# Reshaping a minibinder against a bacterial nitroreductase

Nitroreductase target: MEFINLAQKRYSVRSYSDQPVDDAKLMEVLNAARFAPTACNYQPFFLIVIRDLAIRRQCATVYNRPWFLNAPVMIVACCDHSQSWHRSDGKDYGEIDVAIVMDHITLAAADVGLGTCWIGNFDVFEARKVLKIPAEISVVALTPLGYPSGQPLVTSKSRKPLEQLVFWDHYGNINK

Starting minibinder: NPYAQFRGLSKEKREIAIEILKAETIAYDEAKKSDGEEKEKLLEASYELDKALNKINGDPWNW

Here is the predicted structure of the unmutated complex.
Amino acid sequence: MEFINLAQKRYSVRSYSDQPVDDAKLMEVLNAARFAPTACNYQPFFLIVIRDLAIRRQCATVYNRPWFLNAPVMIVACCDHSQSWHRSDGKDYGEIDVAIVMDHITLAAADVGLGTCWIGNFDVFEARKVLKIPAEISVVALTPLGYPSGQPLVTSKSRKPLEQLVFWDHYGNINK
Amino acid sequence: NPYAQFRGLSKEKREIAIEILKAETIAYDEAKKSDGEEKEKLLEASYELDKALNKINGDPWNW
């Protein structure tokens, strides 16, 4: 699939089949994550892949939506800030790197016919508790992973016109 | 606490969000016990309730 078509097709899926995710497709998604670029190639991230039903049910305290809890796989993206690149002005790129990893996951999943939904509004304390994540590790995002089912087909995505997102040569210059 | 994600909402919005989530969850669970047209109707109902919840909770969903 051409990349521009994939970028347009990928969307936030909030309804999933019970059908298990093939190990081969799961590994394709995880390998795509592994090839995400990171600052200085420091790779300051970990992925927690959850398939165990009991652990998935415990995630009700983390993000309580039936479409999330009933998806066959969950992926939790974490950042180890002790391993991340810090710019000379002090900016920590760890979560920027993890966002690239997550975006690769969402695109690769769509490319193999799976769905994802980037979740940011979860309970971080509960995530650390349920998944035994140390306090020094940040929990950046979650996503279910599964075959889309029972949701209306997404035929277009709402985005601002390109002219509202792009300036030429200087900030604020709309003249190409 | 299964409603921890709603901590930042006003009391009234939090009460509304909890009831929508309960209804969404019931519809989803009944859909899983159903088949054919009934299953599809219940899944659609659950999906529409999830959309309504996102208007209150502010979750982004078109990434």

The binder has two helices, with a loop at each end. The site is mostly target loops, notably Arg10 to Tyr16, Tyr63 to Arg65, Trp118 to Asp123 and Ser149 to Arg159, together with a helical patch around Pro66 and Trp67. Every structure and outcome here comes from prediction, and none from experiment. Each round mutates the best design so far, called the template.

## 1. Q5E and L21R

The binder's Gln5, in the N-terminal loop, rests on target Tyr63, while Leu21 in helix 1 lies against Asn64 and Arg65. Predicted binding is diminished by the pair, and the starting design remains the template. The variant cannot be placed reliably. A new arginine beside target Arg65 could be repelled, but Glu5 may be responsible too.

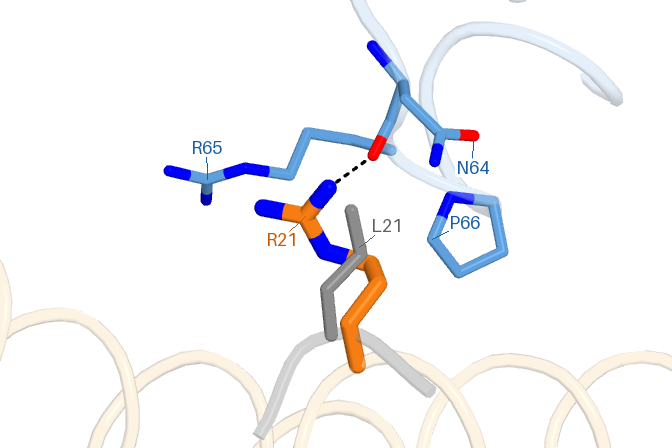
L21R near target Asn64, Arg65 and Pro66, with the old side chain gray, the new one orange and target residues blue. Throughout, dashed lines are the polar contacts of just the one model drawn; the text counts only contacts that most of the models share.

## 2. E24K and Y47L

Glu24 in helix 1 leans on target Pro66, and Tyr47 in helix 2 covers Arg14, Gln151 and Pro152. In the model, binding is severely impaired, so both mutations are dropped. Again no dependable pose emerges. Reversing a charge near an arginine-rich site and removing a broad aromatic ring are both plausible causes.

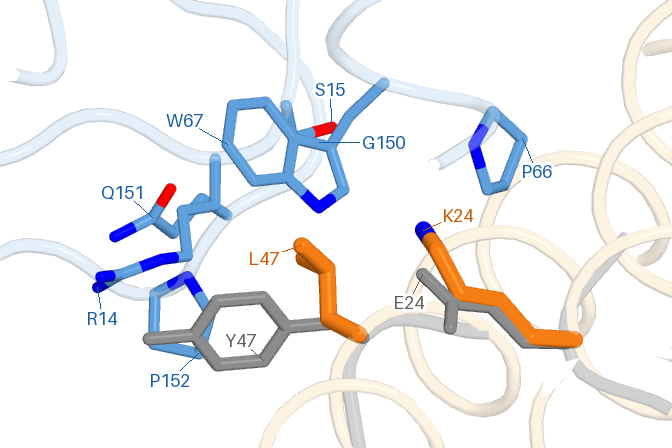
Y47L and E24K, laid onto the earlier design's pose, with target Arg14, Pro66, Gln151 and Pro152.

## 3. A4I and Q5A

In the binder's N-terminal loop, Ala4 touches target Asp123 and Gln5 touches Tyr63. The variant's computed binding resembles that of the template, which stays. Ile4 reaches Thr61 and Glu126, while Ala5 only grazes its surroundings, and binder Tyr28 and Lys32 let go of target Asn70. Gains and losses may simply cancel.

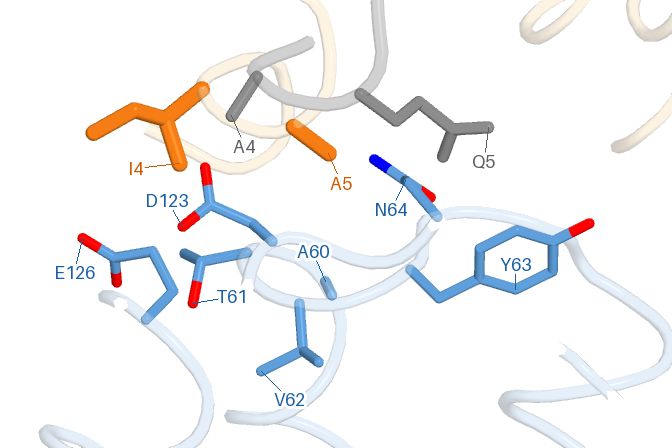
Q5A and A4I among target Thr61, Tyr63, Asn64, Asp123 and Glu126.

## 4. L21N and W61Y

Binder Leu21 lies against target Asn64 and Arg65. Trp61, in the C-terminal loop, rests on Arg14 and hydrogen-bonds through its backbone to Ser12 and Arg14. Predicted association holds about steady, and the template is unchanged. Asn21 hydrogen-bonds to Asn64, including its backbone. Tyr61 keeps a ring against Arg14 but loses the backbone bonds, possibly offsetting that gain.

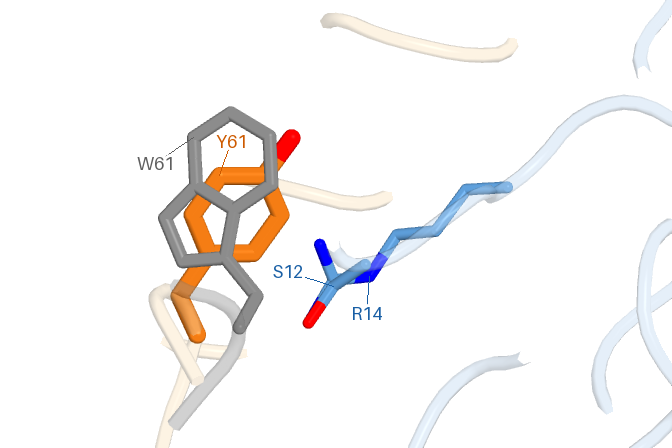
W61Y beside target Ser12 and Arg14.

## 5. N54S and W63L

Asn54 in helix 2 hydrogen-bonds to target Arg65. The binder's terminal Trp63 lies on Trp118, its backbone bonded to Arg10 and Ser12. These mutations improve modelled binding, and both enter the template.

Ser54 keeps the Arg65 bond. Leu63 retains Arg10 but lies against Lys157 and Ser158, while the binder's Asn62 gains bonds to Arg14 and Trp118, and Asn57 to Asn121. A smaller terminal side chain may let the tail settle better, though the serine's share is unknown.

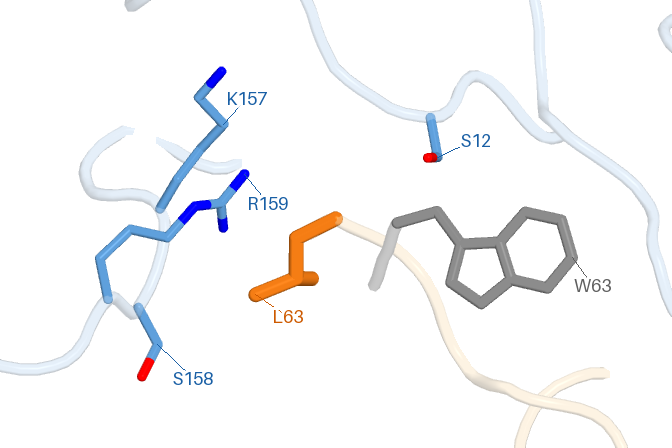
W63L, with the old binder laid onto the new pose, near target Ser12, Lys157, Ser158 and Arg159.

## 6. Q5M and N57P

Binder Gln5 touches target Tyr63 and Asn64, and Asn57 in helix 2 makes a backbone hydrogen bond to Asn121. The pair makes predicted binding weaker and is discarded. Met5 keeps the same neighbors, but Pro57 only brushes Asn121. Proline lacks an amide hydrogen and fits helices poorly, making it the likelier cause.

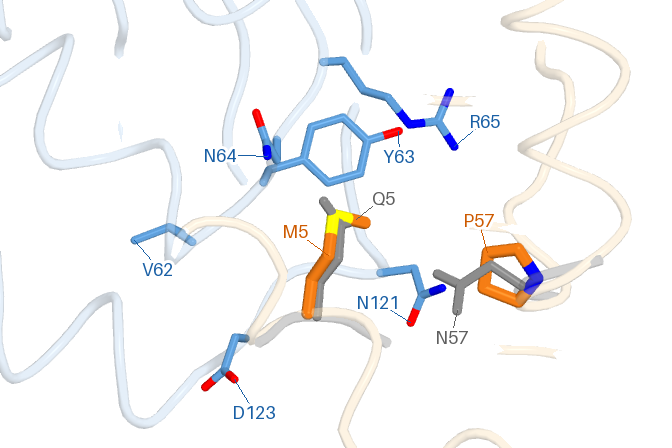
Q5M and N57P with target Tyr63, Asn64, Arg65 and Asn121.

## 7. E24H and D59I

Binder Glu24 sits against target Pro66. Asp59, in the C-terminal loop, forms a salt bridge with Arg65 and a hydrogen bond with Asn121. Computed binding is greatly diminished, and the template stands. His24 still meets Pro66, but Ile59 merely rests on Asn121, and binder Asp50 no longer lies against Trp67. Replacing a charged partner of Arg65 with hydrocarbon probably hurts, although losing Glu24 may also matter.

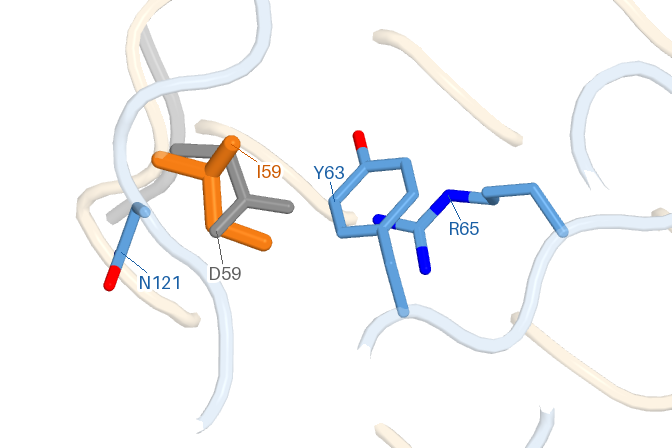
D59I beside target Tyr63, Arg65 and Asn121.

## 8. A4M, L21N and D29E

Binder Ala4 now skims target Thr61, Asp123 and Glu126, Leu21 lies against Asn64 and Arg65, and Asp29 in helix 1 grazes Asn70. The variant is predicted to bind better and becomes the template.

Met4 and Glu29 remain marginal contacts, whereas Asn21 again hydrogen-bonds to Asn64. An amide suits this polar loop, but the same mutation brought no net gain alongside W61Y in round 4, so it cannot take sole credit.

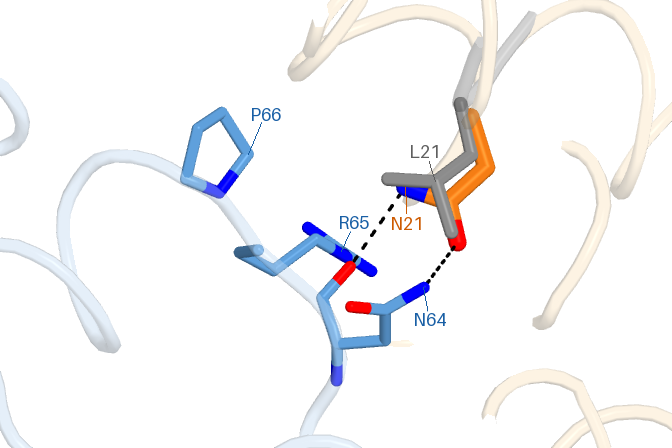
L21N against target Asn64, Arg65 and Pro66.

## 9. S54N, W61H and L63Y

On the binder, Ser54 bonds to target Arg65 and Trp61 rests on Arg14. Leu63 touches Lys157 and Ser158, its backbone bonded to Arg10 and Ser12. Modelled binding trails that of the template, so none is kept. Asn54 preserves its bond, but His61 hardly reaches Arg14 and Tyr63 retains only the Arg10 bond. A looser tail is the likely explanation.

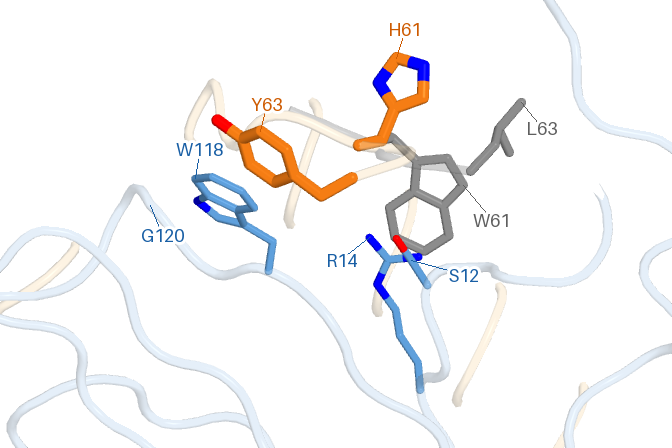
L63Y and W61H, with the old binder laid onto the new pose, near target Ser12, Arg14 and Trp118.

## 10. Y28D and E44S

Tyr28 in helix 1 spans target Ser15, Pro66, Trp67 and Asn70 and hydrogen-bonds to the Tyr16 backbone. Glu44 in helix 2 touches Pro152. Predicted association deteriorates, and the template stays. Asp28 reaches only Pro66 and Asn70, and Ser44 has no lasting partner. The short aspartate presumably cannot bridge this patch as the ring does, though both mutations remove contact.

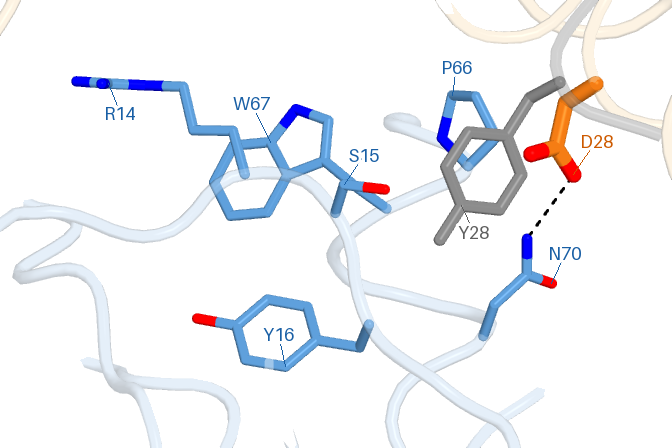
Y28D among target Ser15, Tyr16, Pro66, Trp67 and Asn70.

## 11. S54Y and N62H

Binder Ser54 hydrogen-bonds to target Arg65. Asn62 bonds through its backbone to Ser12 and Arg14, and also engages the backbone of Trp118. These mutations sharply impair computed binding and are set aside. Tyr54 trades Arg65 for Arg14 and Tyr63, while His62 leans on Trp118 and loses Ser12. The rings may be too bulky for a polar network that accommodates serine or asparagine at 54.

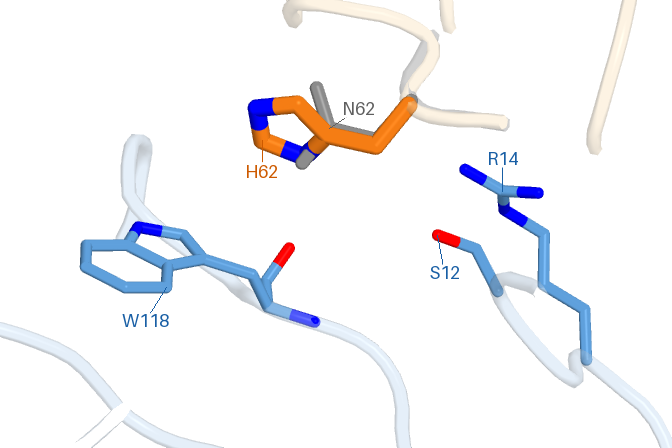
N62H with target Ser12, Arg14 and Trp118.

## 12. E40Q and S46V

Both positions lie in the binder's helix 2, where Glu40 has no persistent target partner and Ser46 grazes Pro66. The pair makes predicted binding stronger and is carried forward.

Gln40 lies against target Gln151 and hydrogen-bonds to its backbone, and binder Glu44 and Tyr47 gain contact with Leu153. Unlike glutamate, glutamine can donate a hydrogen bond, which may help secure this loop. Val46 makes no lasting contact, so any contribution from it is probably indirect.

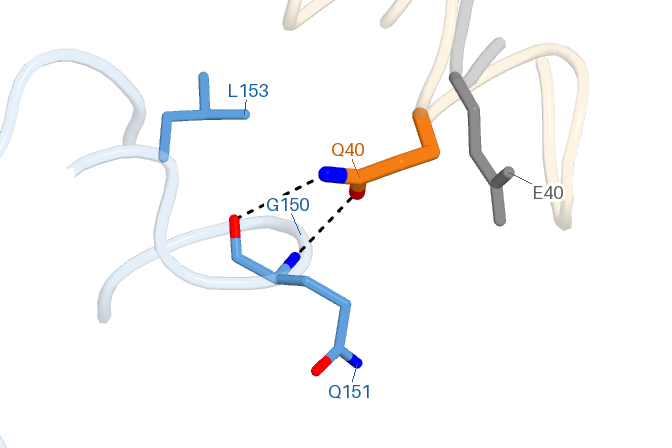
E40Q beside target Gly150, Gln151 and Leu153.

## 13. N1D, I20V and W61F

Binder Asn1 brushes target Thr61, Ile20 in helix 1 has no regular target contact, and Trp61 rests on Arg14. Predicted binding is essentially unaffected, leaving the template in place. Asp1 and Val20 stay peripheral, and Phe61 still covers Arg14. A phenyl ring appears sufficient against that arginine.

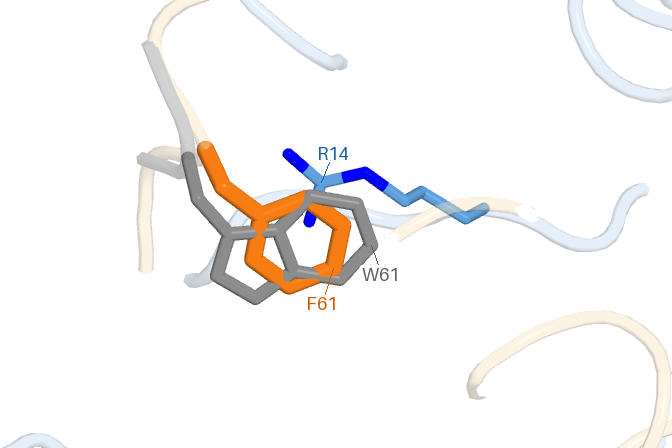
W61F against target Arg14.

## 14. E19K, I20V and W61F

Neither Glu19 nor Ile20 in helix 1 holds onto the target, while Trp61 lies on target Arg14. Modelled binding is about unchanged, and nothing is adopted. Lys19 and Val20 remain unengaged, and Phe61 again meets Arg14. The charge reversal is probably tolerated because it lies outside the interface.

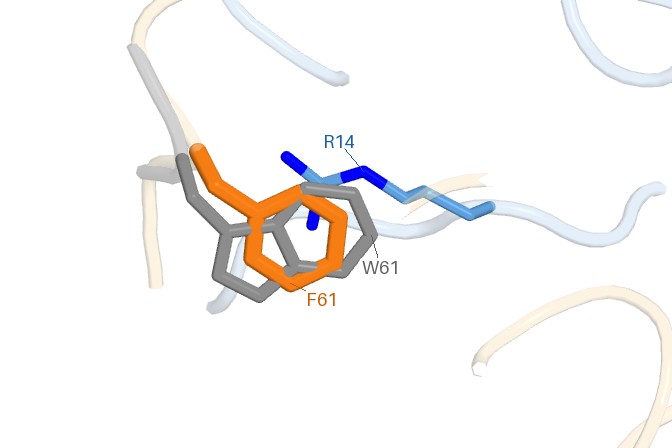
W61F in this variant, shown with target Arg14.

## 15. W61H and L63Y

Binder Trp61 covers target Arg14, and Leu63 touches Lys157 and Ser158 while its backbone bonds to Arg10. Computed binding falls behind the template's, and the pair is dropped. His61 reaches Arg14 this time, but Tyr63 again loses Lys157 and Ser158. The pair is therefore unfavorable even without round 9's S54N, perhaps because leucine fits the terminus better than a ring.

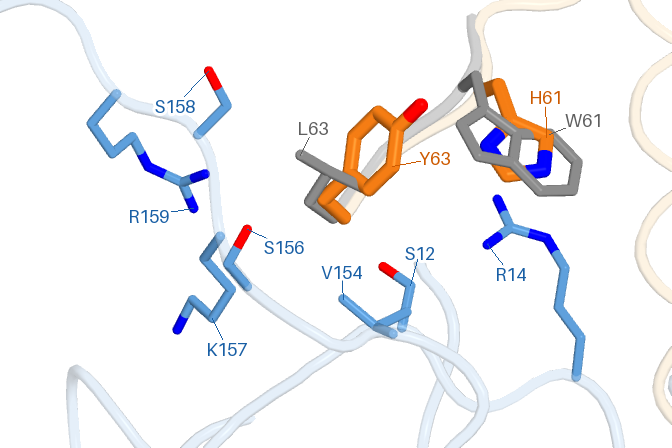
L63Y and W61H with target Ser12, Arg14, Lys157 and Ser158.

## 16. M4S, E29D and Y47E

Binder Met4 skims target Thr61, Asp123 and Glu126, Glu29 grazes Asn70, and Tyr47 lies across Leu153 and Val154. Predicted association deteriorates markedly, so the template is retained. Ser4 gains hydrogen bonds to Thr61 and Asp123, and Asp29 disengages. Glu47 touches Leu153 and bonds to its backbone but loses Val154. Charge probably suits this hydrophobic stretch poorly, and round 2 also suggests a need for the ring, though neither round isolates it.

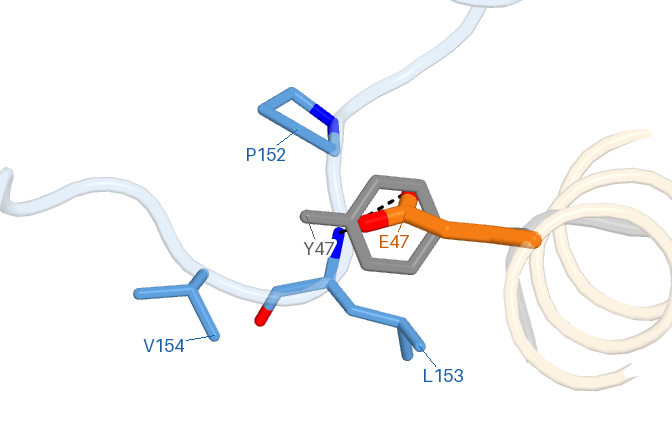
Y47E beside target Pro152, Leu153 and Val154.

## What the predictions favor

The best design is the round 12 template: NPYMQFRGLSKEKREIAIEINKAETIAYEEAKKSDGEEKQKLLEAVYELDKALSKINGDPWNL

It carries A4M, L21N, D29E, E40Q, S46V, N54S and W63L. It is predicted to bind far better than the starting design, with a confidently modelled interface.

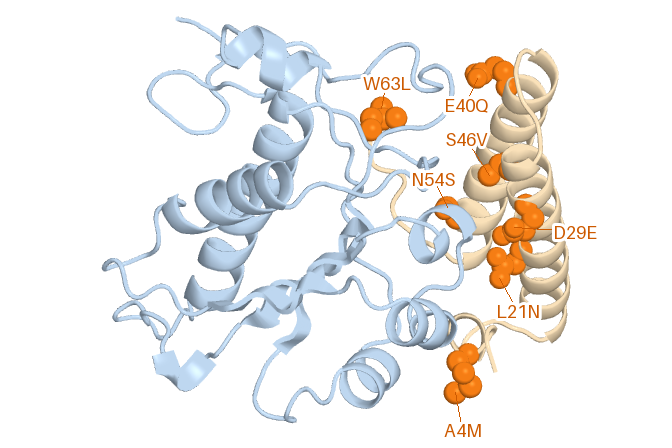
The final complex, with the target pale blue, the binder pale orange and side chains that differ from the start as orange spheres.

The predictions favor acids facing the target's arginines: binder Asp50 pairs with Arg14 and Arg65, and Asp59 with Arg65. Tyrosines cover the broader surfaces, Tyr28 over Pro66 and Trp67, and Tyr47 over Leu153 and Val154. Compact polar side chains supply hydrogen bonds, from binder Asn21 to Asn64, Gln40 to Gln151, Ser54 to Arg65 and Asn62 to Trp118. The tail does well with tryptophan, phenylalanine or tyrosine at 61, against Arg14, and leucine at 63, against Lys157 and Ser158.

Since mutations always came in groups, the cautions are inferences. The models argue against replacing Glu24, Asp59 or the tyrosines at 28 and 47, and against arginine at 21, proline at 57, rings at 54 and 62, or His61 paired with Tyr63. Binder positions 1, 19 and 20 appear to leave more freedom.